# Reading an interface: a minibinder for a Kribbella DUF2188 protein

One tryptophan stands out on the target, a DUF2188 domain-containing protein from Kribbella. It is a broad, mostly nonpolar side chain on a helix, and beside it runs a strand and loop rich in arginine, serine and valine. A binder for this site has to satisfy both the greasy part and the charged part.

The binder is a 71-residue minibinder. Nothing here was tested at the bench: the structures and the outcomes alike are computed.

Target sequence: MSTPALSDKTPRRPAPGSDLARGVPAEFVETYYVDGAWHSRRHDSRVPFASGDDELDQIALGSQVARWNRLPHIIRTASGDIAEVLYVS

Starting binder sequence: QSLNAFLDRLSDDDLDEYINMLFDLIELAKGGAARKARARGGSRAARKRRARRLYRELVSLDPQFAVFPEN

This is the structural model for those sequences.
């Protein structure tokens, strides 16, 4: 893998095989937990647009960005499992 | 942690990506389509200053984004 010099606050991009196996949306917003913090990112960016200690704040921000972009919102548990996939109707 | 600490941890490529994402989010928050106002060149210090300005603008449009203390 590459040699990140950053602390563990930079989240890894999700691996398709470890997530939804083969049904992963091509475009999405994701809220996930890494190294003691919650993050929200858009699928086309390795860098989260929001990070913080509060799960609900990050879910709310992720939902807002998902609505703006008309993308599904993937919400993970702290263990990395997918808790919900919310589609924009 | 502060916005400055967050920005200091980013690689140059990640900083550029964050700036581009902030441009997109600002345009969407204004109710428009994403505008292709691309960050172009500059030192790392100049890019960090731009990211801070963009973050403040986004927070002014949507206070939910105030997730970093200002100082």
């Amino acid at each position: 893998m590459s040699t990140p010099a950053l602390s563990d606050k930079t989240p890894r991009r999700p691996a398709p095989g470890s997530d939804l196996a083969r049904g992963v949306p091509a475009e999405f917003v994701e809220t996930y937990y890494v190294d003691g913090a919650w993050h929200s990112r858009r699928h086309d960016s390795r860098v989260p647009f929001a990070s913080g200690d509060d799960e609900l704040d990050q879910i709310a921000l992720g939902s807002q960005v998902a609505r703006w972009n008309r993308l599904p919102h993937i919400i993970r548990t702290a263990s990395g499992d997918i808790a919900e996939v919310l589609y924009v109707s | 942690q502060s916005l400055n600490a967050f920005l200091d941890r980013l690689s140059d490529d990640d900083l550029d990506e964050y700036i581009n994402m902030l441009f997109d989010l600002i345009e969407l928050a204004k109710g428009g389509a994403a505008r292709k106002a691309r960050a172009r060149g500059g030192s790392r210090a100049a890019r960090k200053r731009r990211a801070r300005r963009l973050y403040r603008e986004l927070v002014s449009l949507d206070p939910q984004f105030a997730v970093f203390p200002e100082n």

The tryptophan is the target's Trp68. In the starting model, the binder's Leu25, Leu28 and Ala29, all on its helix 2, rest against it, joined by Phe65 from a loop near the binder's end. Further along helix 2, the binder's Asp24 pairs with the target's Arg42, Asp14 pairs with the target's Arg46, and Glu17 hydrogen-bonds at the target's Ser45. Tyr18 lies over the target's Val47 and Phe49.

Each mutant below is compared with the parent sequence, meaning the best design so far. Try to guess each answer before reading it.

## Phenylalanine in place of Leu25, isoleucine in place of Leu28

Both binder positions are on helix 2. Can one side chain grow into a ring while its neighbor changes shape?

Result: the mutant scores below the parent sequence, which stays. In the parent, Leu25 touches the target's Phe49, Val65 and Trp68, and Leu28 touches Trp68. The model reaches no trustworthy pose for the mutant, so its new contacts cannot be read. Perhaps the altered shapes fit this nonpolar patch less well, but the two edits are not separated.

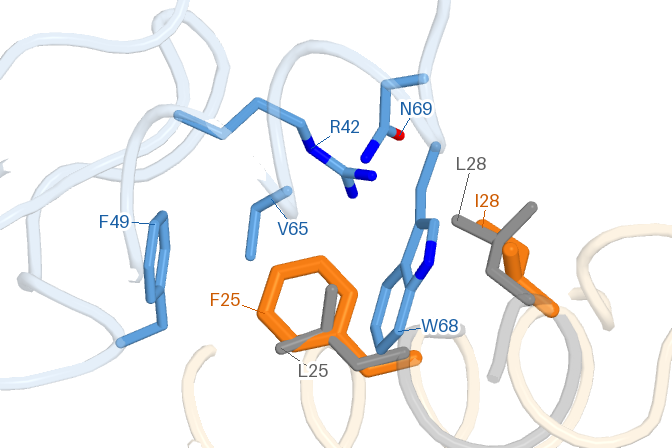
Leu25 to phenylalanine and Leu28 to isoleucine, with the old side chains in gray, the new ones in orange and target residues including Phe49, Val65 and Trp68 in blue. These views use one predicted model apiece and draw its polar contacts as dashes; the text counts only contacts that most of the models share.

## Glutamine in place of Asp24, methionine in place of Ala29

These are also helix 2 positions. What happens when an acid becomes a neutral amide and a tiny side chain becomes a long one?

Result: far below the parent sequence, so neither edit is kept. Asp24 had formed a salt bridge with the target's Arg42, and Ala29 had rested against Trp68. Glutamine has no charge to offer the arginine, which may be part of the cost. The mutant's pose is too uncertain to show more, and the methionine may share the blame.

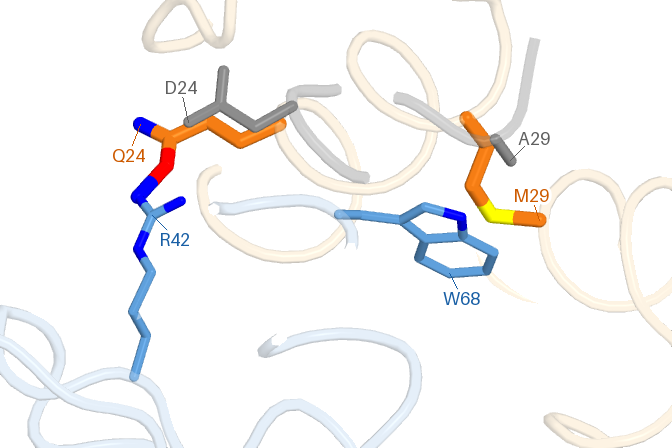
Asp24 to glutamine and Ala29 to methionine, near the target's Arg42 and Trp68.

## Glutamic acid in place of Asp62

Asp62 is on the loop before Phe65. Does one more carbon, with the same charge, matter?

Result: the mutant scores about level with the parent sequence, which is retained. Asp62 only grazes the target's Gln64 and Trp68, while the longer Glu62 rests more firmly against Trp68. That extra contact brings no clear predicted gain, and the contacts do not say why.

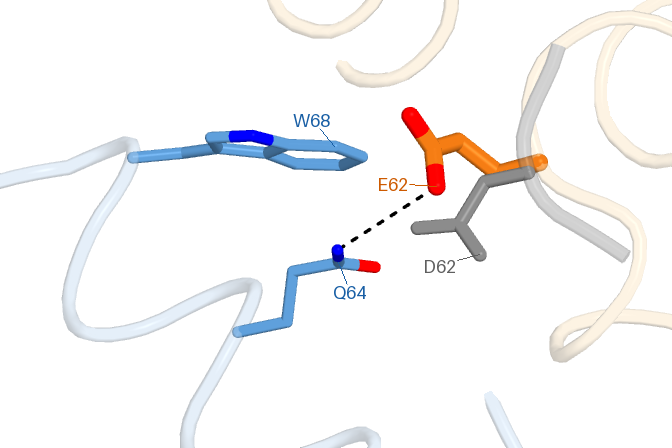
Asp62 to glutamic acid, near the target's Gln64 and Trp68.

## Phenylalanine in place of Arg9, proline in place of Ser11

Arg9 is on helix 1, and Ser11 is in the loop that follows. Is this edge of the binder open to change?

Result: the score falls below that of the parent sequence, and the edits are dropped. Neither original residue does much: Arg9 brushes the target's Leu6 and Lys9, and Ser11 brushes Leu6 and Arg46. With such slight contacts to lose and no dependable pose for the mutant, the contacts do not explain the drop.

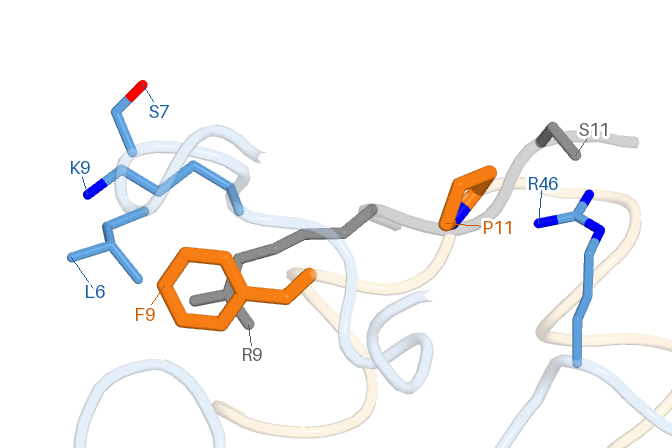
Arg9 to phenylalanine and Ser11 to proline, near the target's Leu6, Ser7, Lys9 and Arg46.

## Leucine in place of Gln64

The binder's Gln64 is in the loop just before Phe65. Would a nonpolar side chain of similar size serve better here than a polar one?

Result: this mutant scores above the parent sequence and becomes the new parent. The old glutamine lay against the target's Leu61. The new leucine lies against the target's own Gln64, and the binder's neighboring Asp62 now hydrogen-bonds to that same target residue. A likely reason is that leucine suits a partly nonpolar surface without leaving a polar group unsatisfied.

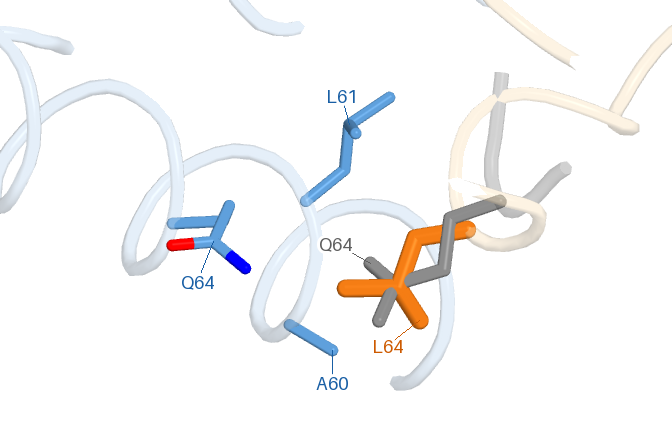
Gln64 to leucine on the binder, near the target's Ala60, Leu61 and Gln64.

## Tyrosine in place of Leu25, phenylalanine in place of Leu64

One edit is on helix 2 and the other is at the newly changed loop position. Do two rings improve on two leucines?

Result: far below. The parent sequence, with both leucines, carries on. Leu25 had touched the target's Phe49, Val65 and Trp68, and Leu64 had touched the target's Gln64. No reliable pose emerges for the mutant. The added bulk may be hard to fit, though the pair leaves open which ring does the harm.

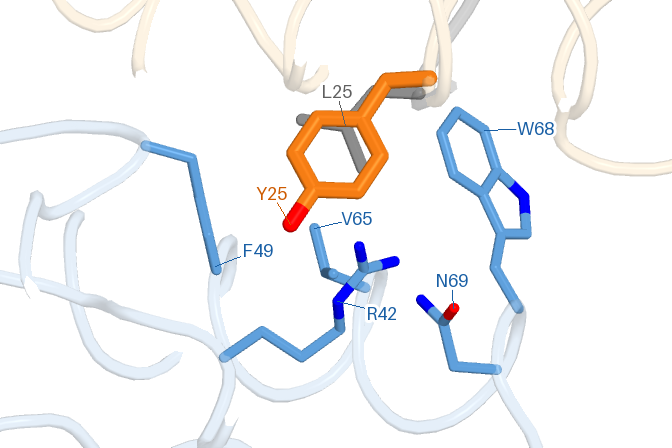
Leu25 to tyrosine, near the target's Arg42, Phe49, Val65, Trp68 and Asn69.

## Valine in place of Glu17, arginine in place of Phe65

Here a helix 2 acid becomes nonpolar, and a loop aromatic becomes positively charged. Can the site accept this exchange of characters?

Result: the mutant lands far below the parent sequence, which remains in place. Glu17 had a salt bridge with the target's Arg46, and Phe65 rested against the target's Leu61, Val65 and Trp68. Valine cannot pair with an arginine, and a charged side chain is a poor match for a nonpolar patch, so either edit could plausibly hurt. The mutant's own pose is not dependable.

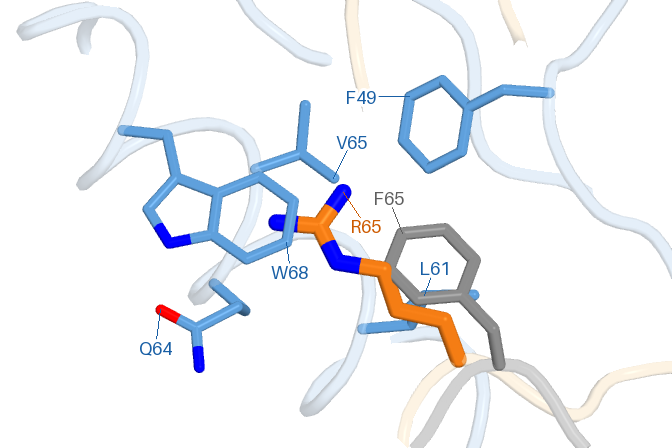
Phe65 to arginine, laid onto the earlier design's pose, near the target's Phe49, Leu61, Gln64, Val65 and Trp68.

## Tryptophan in place of Leu64

This edit comes alone, at the loop position next to Phe65. Does the largest side chain find more to hold?

Result: it scores below the parent sequence, so Leu64 stays. The leucine touched the target's Gln64, whereas Trp64 moves over to the target's Ala60. The binder's Val67 also picks up a contact with Ala50. Since a contact is gained, the list alone does not account for the drop; the ring may simply be too large for this spot.

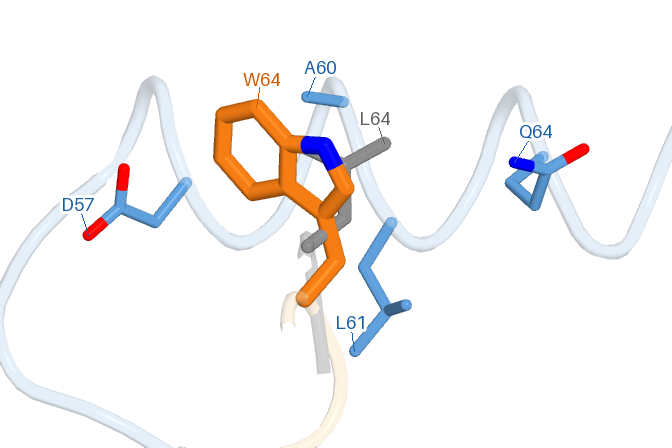
Leu64 to tryptophan, near the target's Asp57, Ala60, Leu61 and Gln64.

## Tyrosine in place of Asp62, tyrosine in place of Phe65

Both edits are in the same loop. One adds a ring, and the other adds a hydroxyl to an existing ring. Do the new options for hydrogen bonding help?

Result: below the parent sequence, and not carried forward. Tyr62 keeps the hydrogen bond to the target's Gln64 and the contact with Trp68, and adds Leu61. Tyr65 gains a hydrogen bond to the backbone of the target's Phe49, but gives up Val65 and Trp68. Elsewhere, the binder's Met21 leaves Arg42 and its Leu64 leaves Gln64. The added polarity at position 65 may suit the nonpolar patch less well, but the edits came together.

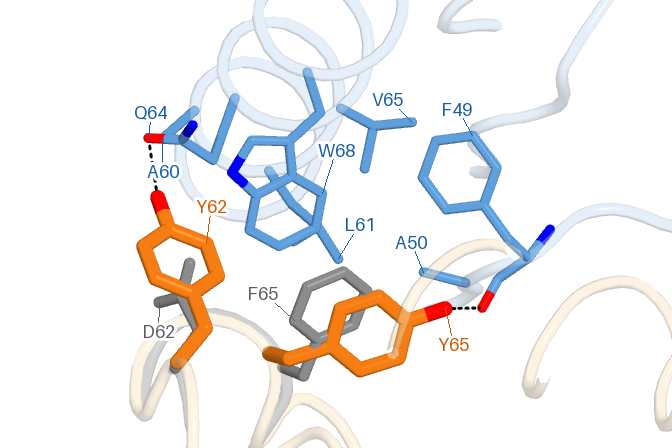
Asp62 to tyrosine and Phe65 to tyrosine, near target residues including Phe49, Leu61, Gln64 and Trp68.

## Glutamine in place of Met21, glutamic acid in place of Asp62

Met21 is on helix 2, facing the target's strand and loop. The edit at position 62 has been seen before, in an earlier background. What does it do in this company?

Result: the pair scores above the parent sequence and becomes the new parent. Met21 had touched only the target's Arg42. Gln21 hydrogen-bonds to the target's Ser45 and to the backbone of Val47, and rests against Phe49. Glu62 keeps Trp68 but loses the hydrogen bond to the target's Gln64. The binder's Phe6 also gains Ser51. A polar side chain plausibly suits this polar stretch, and glutamic acid at position 62 made little difference alone, but that is a hint about the credit, not proof.

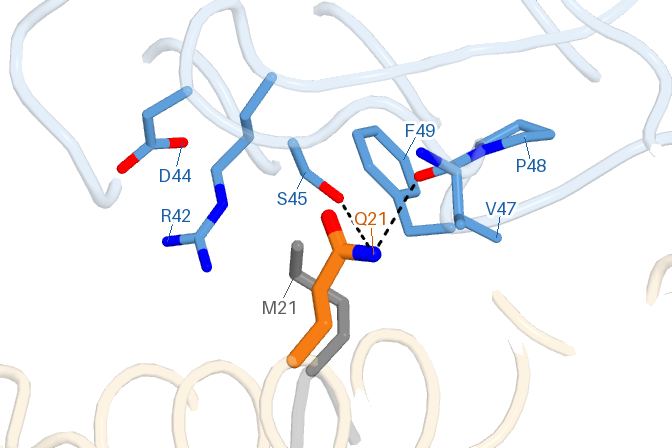
Met21 to glutamine, near the target's Arg42, Asp44, Ser45, Val47, Pro48 and Phe49.

## Serine in place of Asp8, proline in place of Ala34

Asp8 is on helix 1, and Ala34 is in a loop. Does either position matter to the target?

Result: no real difference from the parent sequence, which is kept. Neither residue has a lasting contact with the target before or after the edits, which fits the flat outcome.

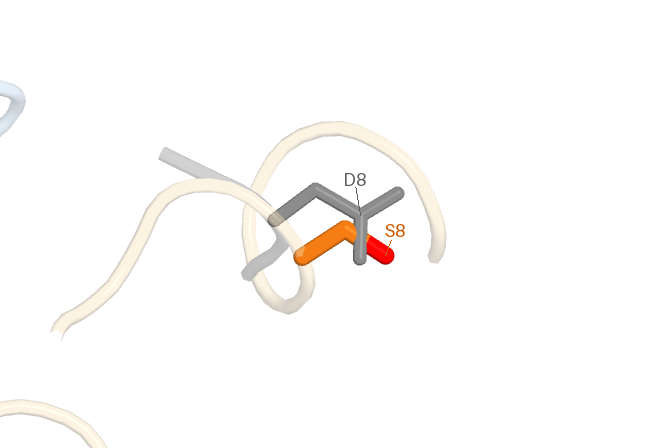
Asp8 to serine, with no target residue close enough to be drawn.

## Serine in place of Phe6, glutamic acid in place of Tyr18

Phe6 is on helix 1 and Tyr18 on helix 2. Can two aromatic residues give way to small or charged ones?

Result: the mutant scores below the parent sequence, and both aromatics stay. Phe6 had touched the target's Pro11, Pro48 and Ser51; Ser6 holds nothing steadily. Tyr18 had covered Val47 and Phe49, while Glu18 keeps only Val47. The binder's Asp14 loses a hydrogen bond to the target's Thr10, although its Leu58 and Leu64 gain contacts with Trp68 and Leu61. Losing nonpolar surface is a reasonable explanation, with the share of each edit unknown.

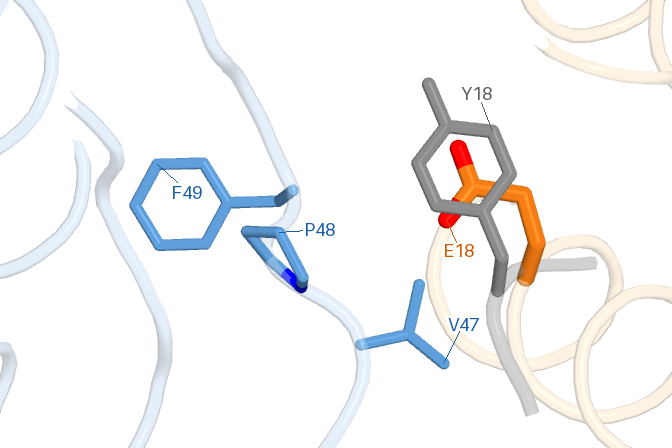
Tyr18 to glutamic acid, near the target's Val47, Pro48 and Phe49.

## Serine in place of Asp8

Now the helix 1 edit stands alone. Does removing this one negative charge shift anything?

Result: level with the parent sequence, so nothing changes hands. Position 8 has no steady contact with the target as either aspartic acid or serine, and it appears to be a bystander.

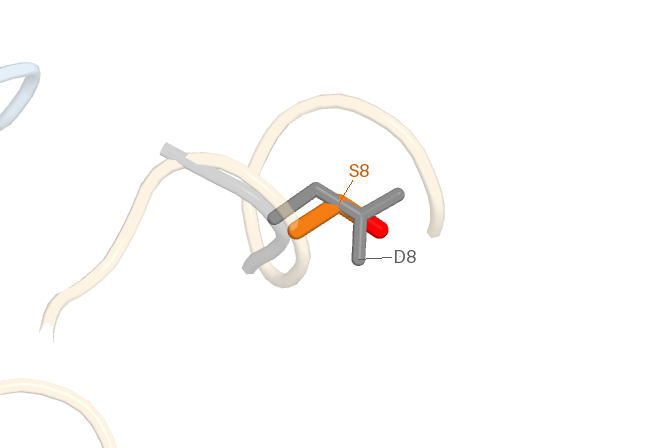
Asp8 to serine on its own, with no target residue near enough to be drawn.

## Threonine in place of Ser2, isoleucine in place of Leu3

Both positions are at the very start of the binder. Do small changes of shape register here?

Result: the two designs score about the same, and the parent sequence is retained. None of the side chains, old or new, keeps a lasting contact with the target, so there is little at the interface to disturb.

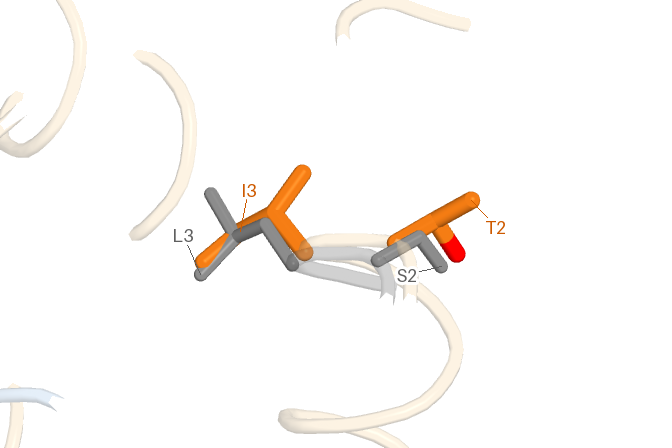
Ser2 to threonine and Leu3 to isoleucine, with no target residue close enough to be drawn.

## Arginine in place of Asp14, phenylalanine in place of Glu17

Two helix 2 acids go at once, one reversed in charge and one made aromatic. How much does the site depend on them?

Result: far below the parent sequence, which keeps both acids. Asp14 had salt bridges with the target's Arg12 and Arg46 and a hydrogen bond to Thr10, despite sitting near the like-charged Asp8. Glu17 had a salt bridge with Arg46 and hydrogen bonds to Ser45 and the backbone of Arg46. Replacing acids beside arginines, one of them with another positive charge, probably costs attraction. No trusted pose shows what replaces it, and the edits cannot be ranked.

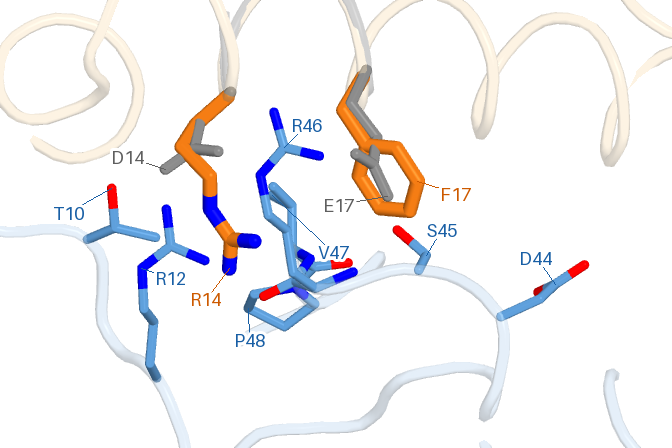
Asp14 to arginine and Glu17 to phenylalanine, laid onto the earlier design's pose, near target residues including Arg12, Ser45, Arg46 and Val47.

## Isoleucine in place of Leu10, isoleucine in place of Leu64

Both edits, in separate loops, keep the same atoms and move a branch. Is that subtle enough to pass?

Result: below the parent sequence; the leucines remain. Position 10 only grazes the target either way, trading Val47 for Pro11 while staying near Thr10. At position 64, the target's Ala60 is kept and Gln64 gives way to Leu61. Meanwhile the binder's Phe6 loses Ser51 and its Phe65 loses Phe49. Side-chain shape may matter here, but the cause cannot be assigned to one edit.

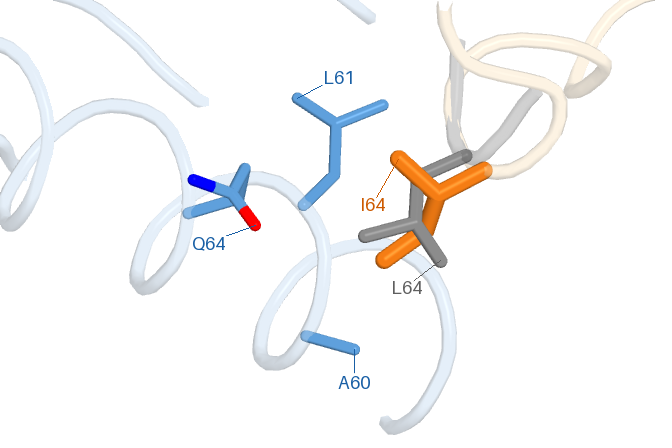
Leu64 to isoleucine, near the target's Ala60, Leu61 and Gln64.

## Phenylalanine in place of Ser11, tyrosine in place of Phe65

Ser11 follows helix 1, and Phe65 is in the far loop. Can a ring be added at one and a hydroxyl at the other?

Result: the mutant falls far below the parent sequence and is set aside. Phe65 had touched the target's Phe49, Leu61, Val65 and Trp68; Tyr65 keeps only Leu61. Ser11 had grazed Asp8 and Thr10, and Phe11 finds no steady partner. The more polar ring may suit the nonpolar patch less well, though the edit at position 11 could contribute too.

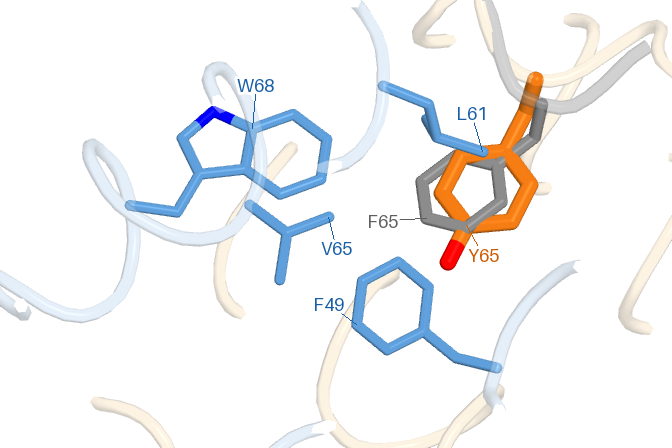
Phe65 to tyrosine, near the target's Phe49, Leu61, Val65 and Trp68.

## Leucine in place of Tyr18, arginine in place of Ser60

Tyr18 is on helix 2 and Ser60 on helix 3. Can a smaller nonpolar side chain replace the tyrosine while a positive charge appears elsewhere?

Result: the mutant scores above the parent sequence and takes its place. Leu18 keeps the target's Val47 but gives up Phe49, and position 60 has no steady contact before or after. Elsewhere, the binder's Gln21 gains a hydrogen bond to Arg42, Tyr55 gains one to the backbone of Phe49, and Leu64 reaches Leu61. Against that, Asp14 loses Thr10, Glu17 its contact with Ser45's surface, and Leu25 Val65. Leucine evidently remains compatible with Val47, but the mixed contacts do not settle which edit helps.

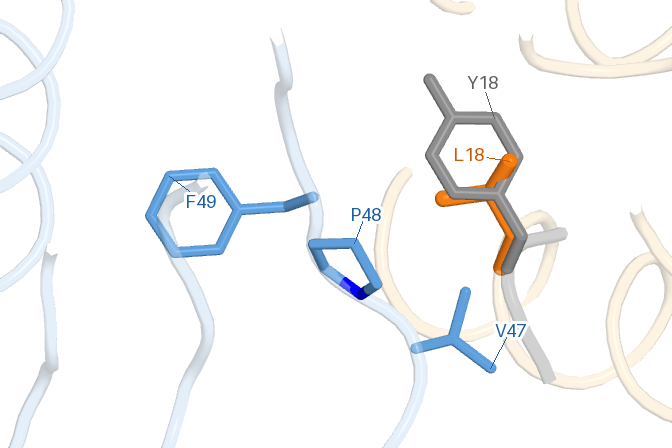
Tyr18 to leucine, near the target's Val47, Pro48 and Phe49.

## The best design

This last mutant is the overall best, and it scores far above the starting design. It carries Leu18, Gln21, Arg60, Glu62 and Leu64, and its modelled interface is confident.

Best binder sequence: QSLNAFLDRLSDDDLDELINQLFDLIELAKGGAARKARARGGSRAARKRRARRLYRELVRLEPLFAVFPEN

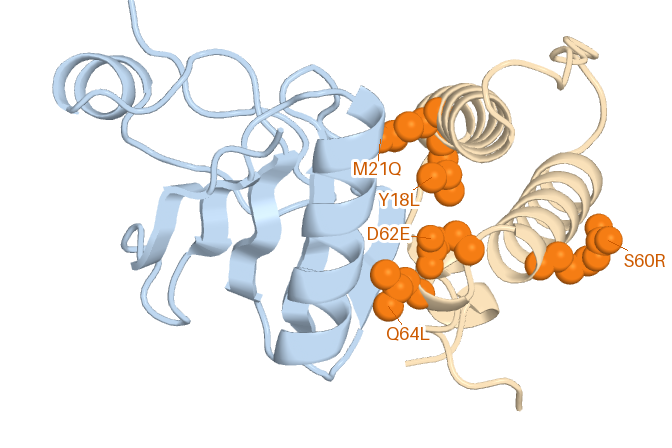
The whole final complex, with the target in pale blue, the binder in pale orange and the side chains that differ from the start as orange spheres.

## What this target wants from a binder

Around the target's Trp68, the predictions favor a nonpolar surface: Leu25, Leu28 and Ala29 on helix 2, and Phe65 from the loop. Rings at position 25, and arginine or tyrosine at position 65, appear only in mutants that fall, always alongside another edit, so the warning is sensible but not proven. At position 64, leucine is the best side chain tried. Tryptophan falls short on its own; phenylalanine and isoleucine do so in company.

Toward the target's arginines, the predictions favor acids: Asp24 for Arg42, with Asp14 and Glu17 near Arg46. Mutants that lose these charges drop sharply, though never through a single isolated edit. Between the two regions, Gln21 can hydrogen-bond along the strand and loop, and a nonpolar Leu18 suits Val47 where glutamic acid looks less promising. Phe6 adds contact with Pro48 and Ser51, and is probably worth keeping.

Position 62 accepts aspartic or glutamic acid with little difference. Serine at position 8 is neutral by itself, and the conservative changes tried at positions 2 and 3 are neutral together; such places, away from the target, are safer for changes made for other reasons. What to avoid is mostly mismatch: charge against the tryptophan patch, lost acids beside the arginines, and extra bulk where a leucine already fits.